# Mutational analysis of a nanobody modelled against a ribonuclease P protein

The target was the protein component of ribonuclease P from Planctomycetia, part of the enzyme that processes the 5′ ends of precursor tRNAs.

Target sequence: MAFRFQKSDRLLTSFEFQRVYESGMHAADDTLVVIVSPNSLAISRLGLAVSRKAGNAVMRNCWKRRIREAFRTTRSDFPIGLDIVVRPRKGGTPDSRLIHQSLSRLINKASKKTDSQSSSGGMTG

Starting nanobody sequence: QVQLVESGGGLVQAGGSLRLSCAASGSISDYYIMGWYRQAPGKQRELVAAILDDDEIYYADSVKGRFTLSRDNAKNTVYLQMNSLKPEDTAVYYCNVNQDGSYWGQGTQVTVSS

Modelled complex:
């Protein structure tokens, strides 16, 4: 299927966000904060938490659009099987280039922390 | 290293109110999530309310409109005002901070009698 960003690629329910908020691993830079948690799926899913503190409606939609575009275009650069919540960093700029650079890097950084947690308790045996 | 001190639980009649507080101390990062979870006997722990580092607040659907989470930013303390309490709200309430791993309080019992 040649698809870009389907409904199944999104975190939709409060329970799905709850799992990430409870135990997800964080990474942040001057542009984004990401939180990741492993899921049991063959895909990674994106949840956006762009609050009113990120700006007016125009600015928030700009953040959302550019984060979704970065997710679609860089998803081969990070692991599958993650539920990923993304927020604008306080004081950050919704620059497409910065968001692209930050998103995959931060997802990979946070994902490595989940691998560390898993290997302490989840190695084969 | 994060330490959490909880208070405010107790027994209350349906329709009543309680206020929980949780103070976090130690090494608090710039990007953390702080809030309240609850667990009733035989049930899975569920998120009640959480406040993010940018002051955005999330509420579970079951408590929205009845519970209010607030934060004293100077003291890393959150308060959960619980109004219009129902027997279904009976649970152990746990304070939580997540910053690259979860830190939990000891839990405080809330019991709502019918």

The site comprised a helix bearing target Q18, Y21 and E22, the strand containing H26 and A28, and nearby basic residues, including R87 and K113. The starting nanobody met it with all three CDRs and part of its framework. Residues were numbered sequentially along each chain, without an antibody numbering scheme.

All structures and binding effects were computational predictions, and none was measured experimentally. Each mutant was made from, and compared with, the best design so far, termed the baseline.

## 1. D54A and N98Q

With D54A and N98Q, the binder was predicted to bind much less tightly, and no reliable pose emerged. Binder D54 in CDR2 had only grazed the target, whereas N98 in CDR3 had hydrogen-bonded to the backbone of target Y21 and G24. Disturbing those bonds was a plausible cause, although neither mutation was isolated.

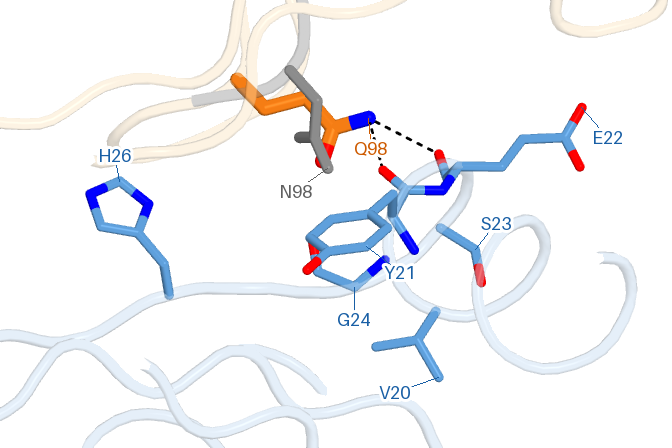
N98Q near target Y21, E22 and G24, with the old side chain gray, the new one orange and target residues blue. Dashes in these pictures mark polar contacts in a single prediction; some don't hold up in repeat predictions, and the text doesn't count them.

## 2. Y31I and N98T

The Y31I and N98T changes greatly hurt predicted binding, leaving the placement uncertain. Binder Y31 in CDR1 had rested against target H26 and A28. Isoleucine removed its ring, while threonine may have been too short to reproduce the backbone hydrogen bonds of binder N98.

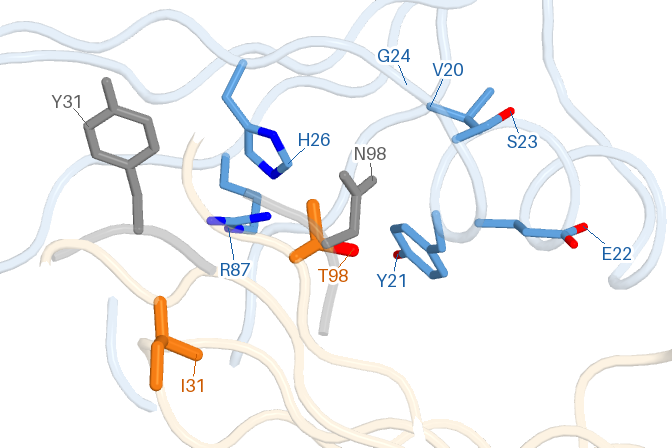
N98T and Y31I laid onto the baseline pose, near target Y21, G24, H26 and R87.

## 3. L52F and D53E

The L52F/D53E mutant's predicted affinity rose above the baseline. In CDR2, binder L52 had lain against target R87; phenylalanine also reached target Y21, plausibly adding favorable aromatic packing. Binder E53 preserved the aspartate's salt bridge to R87, and neighboring D54 gained one. Both mutations were carried forward.

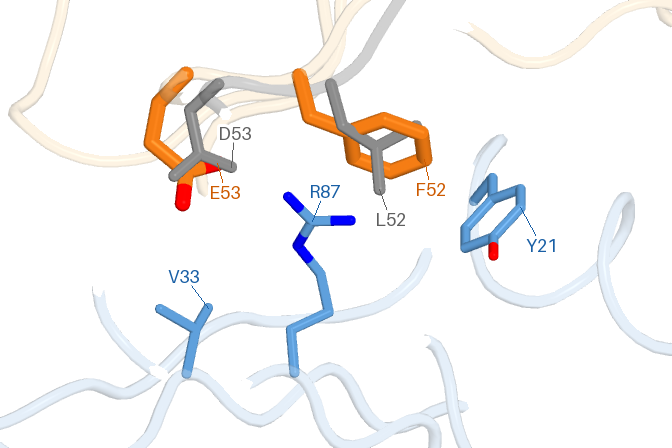
L52F and D53E beside target Y21, V33 and R87.

## 4. D30E and Y31E

For D30E with Y31E, modelled binding improved. Binder position 30 made no persistent contact in either form. At position 31, glutamate still lay against target H26 and A28, and traded the tyrosine's contact with V33 for a salt bridge to R89. Charge complementarity probably helped, though the mutations were not separated. Both entered the baseline.

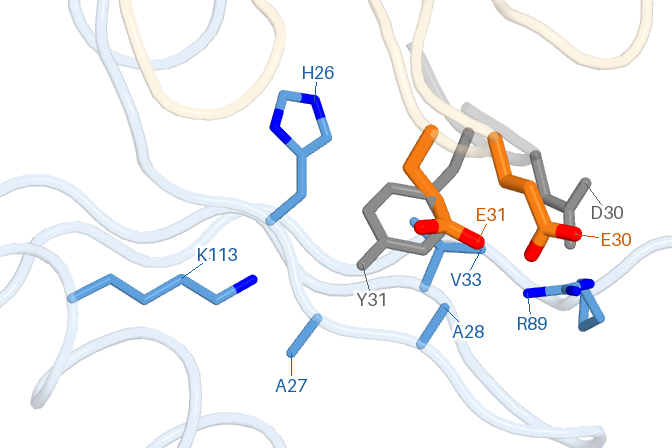
Y31E and D30E with target H26, A28, V33 and R89.

## 5. D54F and S102T

With D54F and S102T, the binder appeared in the model to bind far less tightly and had no dependable pose. Binder D54 had formed a salt bridge with target R87 and touched K53 and K90, a basic setting probably ill suited to phenylalanine. Binder S102 in CDR3 had hydrogen-bonded to the backbone of target E22, so either mutation could have contributed.

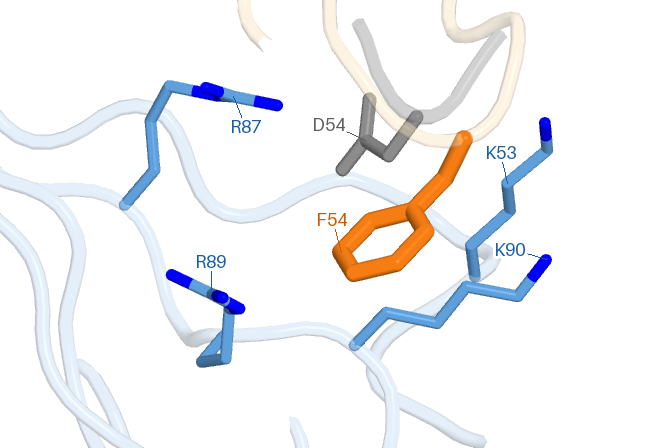
D54F laid onto the baseline pose, among target K53, R87, R89 and K90.

## 6. I33V

The I33V change severely hurt computed binding. Binder I33 in CDR1 had contacted target Y21 and I35, but valine reached only Y21. Being one carbon shorter, it probably left this hydrophobic patch underfilled, despite a new contact between binder L47 and target Y21.

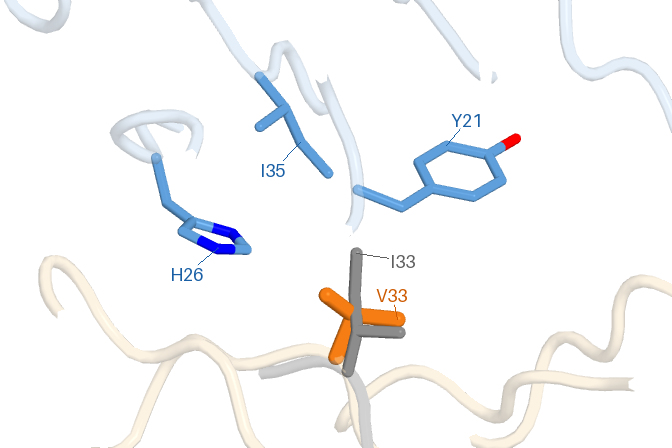
I33V beside target Y21, H26 and I35.

## 7. D100A

The D100A mutant's expected affinity sank far below the baseline. Binder D100 in CDR3 had hydrogen-bonded to target H26, including its backbone, lain against M25 and formed a salt bridge with K113. Alanine maintained none of these contacts, suggesting that the carboxylate anchored the loop.

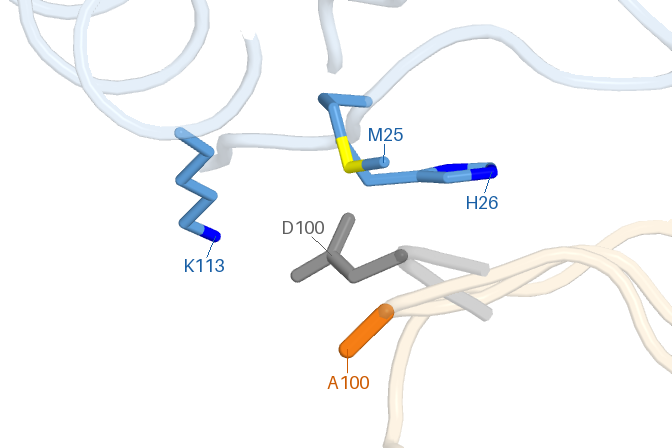
D100A near target M25, H26 and K113.

## 8. D55P and D100S

For D55P with D100S, predicted binding worsened. Proline in CDR2 lost the backbone hydrogen bond from binder position 55 to target K53. Binder S100 retained contact with target M25 and a hydrogen bond to the H26 backbone, but lost the K113 salt bridge; binder E31 also lost its bridge to target R89. The milder decline than with D100A suggested that a hydroxyl partly replaced the carboxylate.

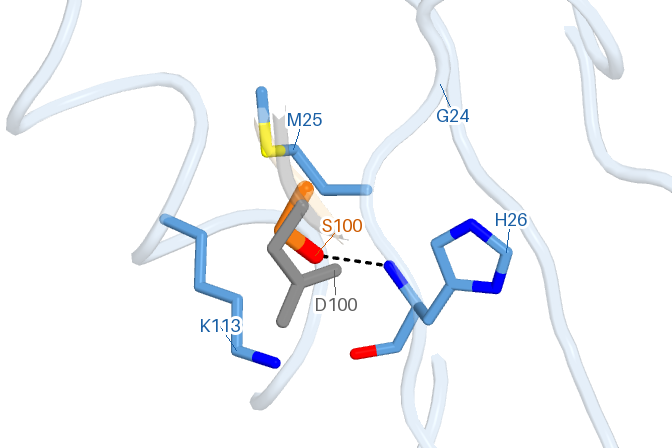
D100S near target M25, H26 and K113.

## 9. N96K

With N96K, the binder was predicted to bind much less tightly, and its position became uncertain. Binder N96, at the base of CDR3, had only brushed target E22. A long, charged lysine may have crowded the loop, but the contacts did not explain the loss.

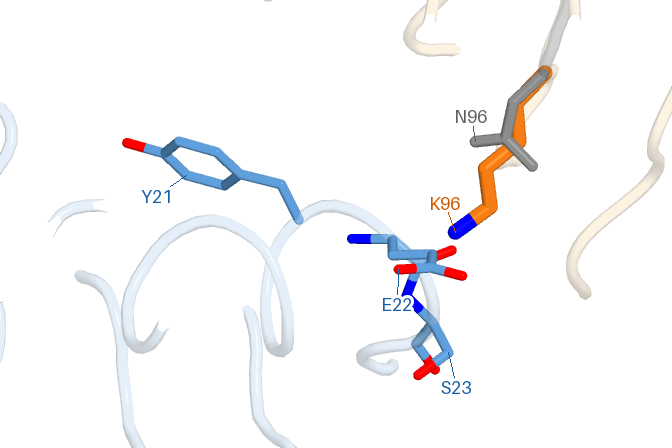
N96K laid onto the baseline pose, near target Y21, E22 and S23.

## 10. D54W and D100F

The D54W and D100F changes greatly hurt modelled binding and yielded no trustworthy pose. Binder D54 and D100 had paired with target R87 and K113, respectively. Bulky aromatics could preserve neither salt bridge, which probably contributed, though their separate effects were unknown.

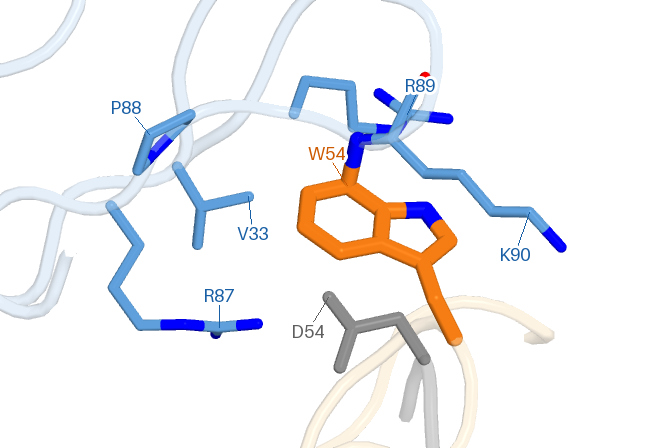
D54W near target R87, P88, R89 and K90.

## 11. F52W

The F52W mutant's computed affinity stayed about level with the baseline. Tryptophan kept the contacts with target Y21 and R87 and extended to I35. However, binder E31 and E53 lost their salt bridges to target R89 and R87, perhaps offsetting the extra packing. Phenylalanine was retained.

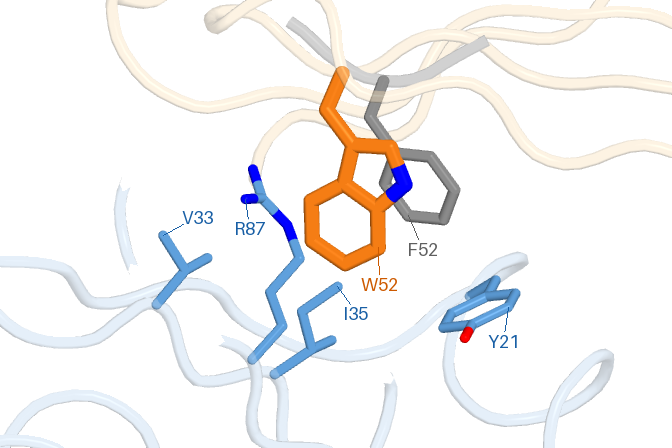
F52W beside target Y21, I35 and R87.

## 12. E53N

For E53N, predicted binding roughly held. The salt bridge from binder E53 to target R87 disappeared, and asparagine found no lasting partner. That bridge therefore seemed dispensable, perhaps because binder D54 also engaged R87. The baseline kept E53.

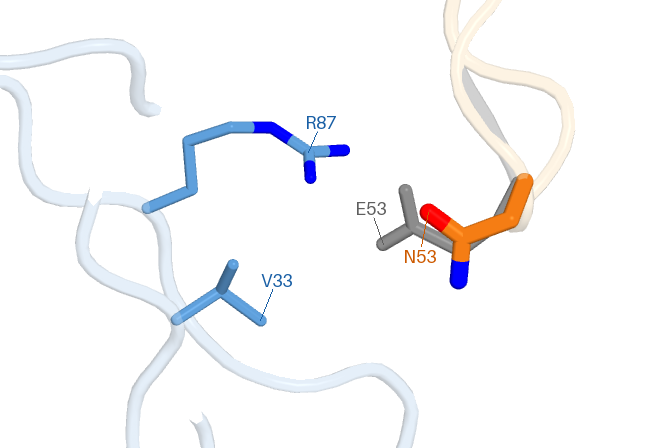
E53N near target V33 and R87.

## 13. N98T and S102D

With N98T and S102D, the binder was expected to bind far less tightly and could not be placed reliably. Binder N98 and S102 had both hydrogen-bonded to the target backbone between Y21 and G24. Aspartate lacks serine's hydrogen-bond donor and may have been repelled by target E22, while N98T again occurred only alongside another mutation.

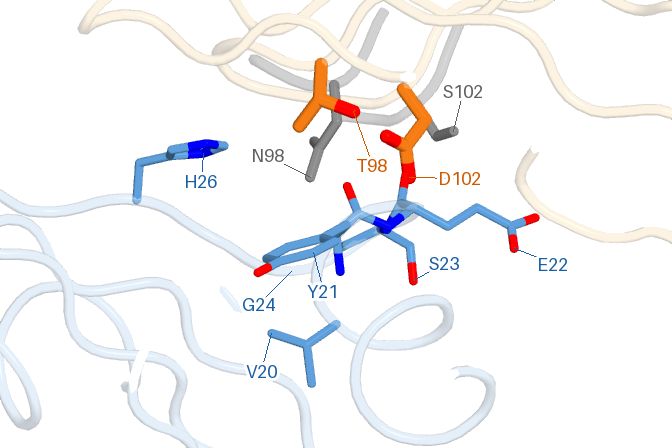
N98T and S102D laid onto the baseline pose, near target Y21, E22, S23 and G24.

## 14. D54N and S102T

The D54N and S102T changes hurt predicted binding. Binder N54 lost the salt bridge to target R87 and only grazed the surface. Binder E56 formed a bridge to R87 instead, while E31 lost its own to target R89. Binder T102 kept the hydrogen bond to the target E22 backbone. Since S102T here allowed a defined pose, D54F seemed the likelier source of the larger loss in mutant 5.

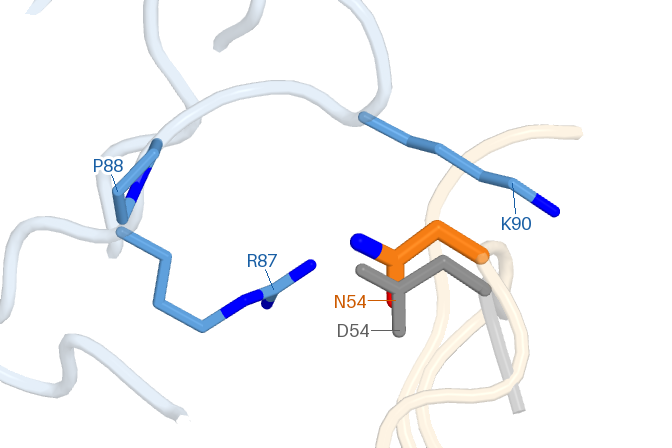
D54N near target R87, P88 and K90.

## 15. Q99P

The Q99P mutant's modelled affinity fell below the baseline. Binder Q99 had made only fleeting contact with target H26, and proline made no stable one. So small a difference explained little; proline may instead have constrained CDR3 between binder N98 and D100.

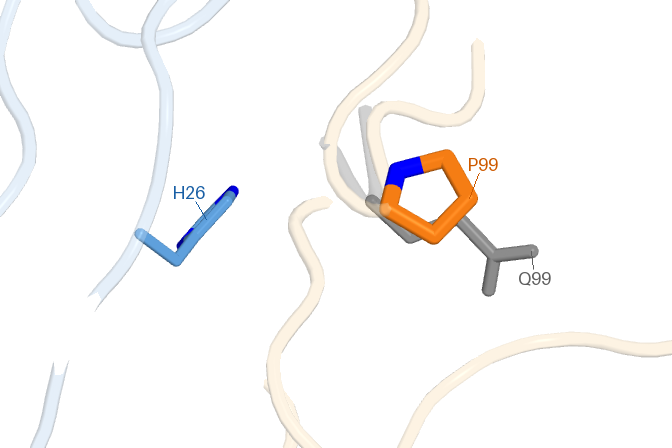
Q99P beside target H26.

## 16. F52L

For the reversion F52L, predicted binding worsened sharply. Leucine still touched target Y21 and R87, but binder E31 lost contact with target A28, and binder I33 with target I35. The ring may thus have supported the seating of CDR1. Together with the neutral E53N, this pointed to L52F as the main benefit in mutant 3.

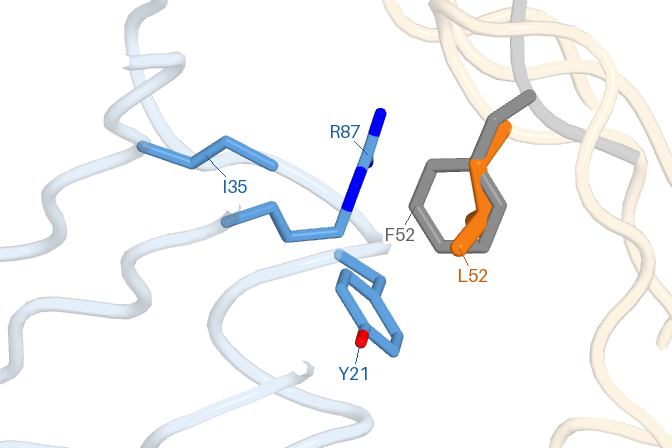
F52L beside target Y21, I35 and R87.

## 17. N98R

With N98R, the binder was predicted to bind more tightly. Arginine preserved the hydrogen bonds to the backbone of target Y21 and G24, while its packing moved from E22, S23 and H26 to M25. The pose shifted: binder E31 exchanged its salt bridge with target R89 for one with K109 and hydrogen-bonded to the A28 backbone, while binder I33 left target Y21. Arginine's flexible, donor-rich side chain may have permitted this rearrangement. N98R joined the baseline.

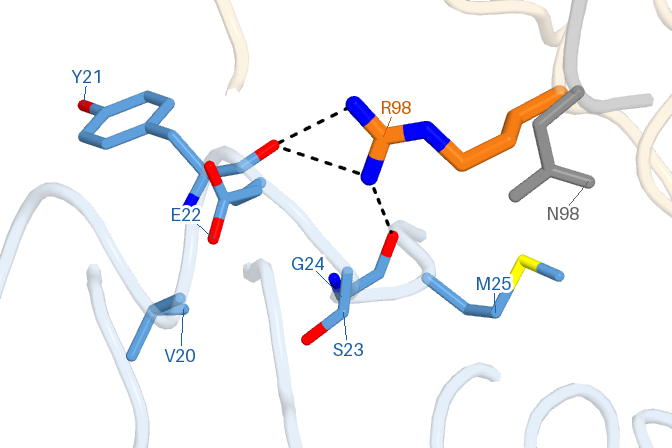
N98R near target Y21, G24 and M25, with the previous binder laid onto the new pose.

## 18. E31Q and Y58N

The E31Q and Y58N changes greatly hurt computed binding, and no credible pose remained. Binder E31 had formed salt bridges with target K109 and K113, while Y58 in CDR2 had lain against target Q18 and Y21. Losing the charge, the ring or both could have been responsible.

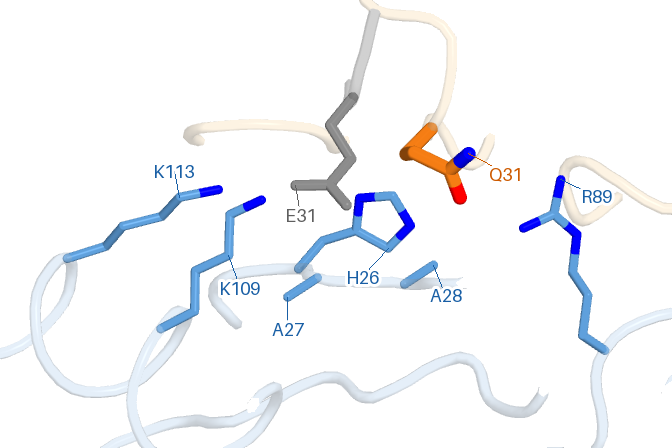
E31Q near target H26, A28, K109 and K113.

## The resulting design

The best design was mutant 17, which combined D30E, Y31E, L52F, D53E and N98R. Its modelled interface was well defined, and its predicted binding far exceeded that of the starting nanobody.

Final sequence: QVQLVESGGGLVQAGGSLRLSCAASGSISEEYIMGWYRQAPGKQRELVAAIFEDDEIYYADSVKGRFTLSRDNAKNTVYLQMNSLKPEDTAVYYCNVRQDGSYWGQGTQVTVSS

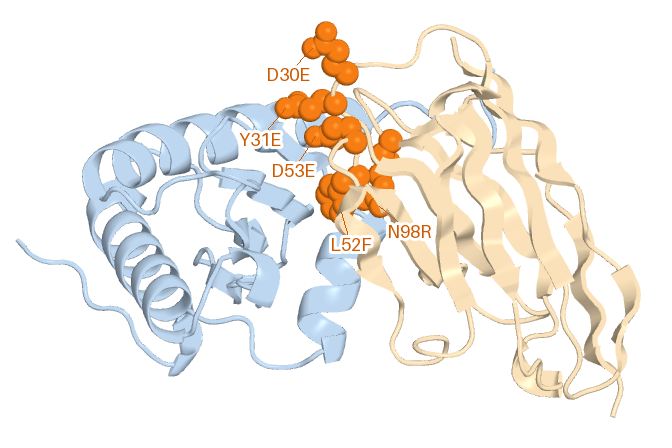
The final complex, with the target pale blue, the binder pale orange and side chains that differ from the start shown as orange spheres.

The predictions favored a hydrophobic center bordered by acidic residues. Binder position 52 called for an aromatic ring against target Y21, H26 and I35, and isoleucine was preferred to valine at position 33. Binder E31 complemented target K109 and K113, while D54 paired with R87 and R89, although neither was mutated alone. The charge at binder position 53 appeared optional.

In CDR3, the predictions favored hydrogen-bond donors at position 98 that could reach the backbone of target Y21 and G24, with arginine ahead of asparagine. Aspartate was preferred at binder position 100, although it was tested before the pose shifted and ultimately kept only a backbone hydrogen bond to target S116.

The models argued against shrinking the side chains at binder positions 33 and 52, and against alanine at 100, lysine at 96 and proline at 99. Evidence from paired mutations also discouraged aromatics in place of binder D54 or D100, and glutamine or threonine at position 98.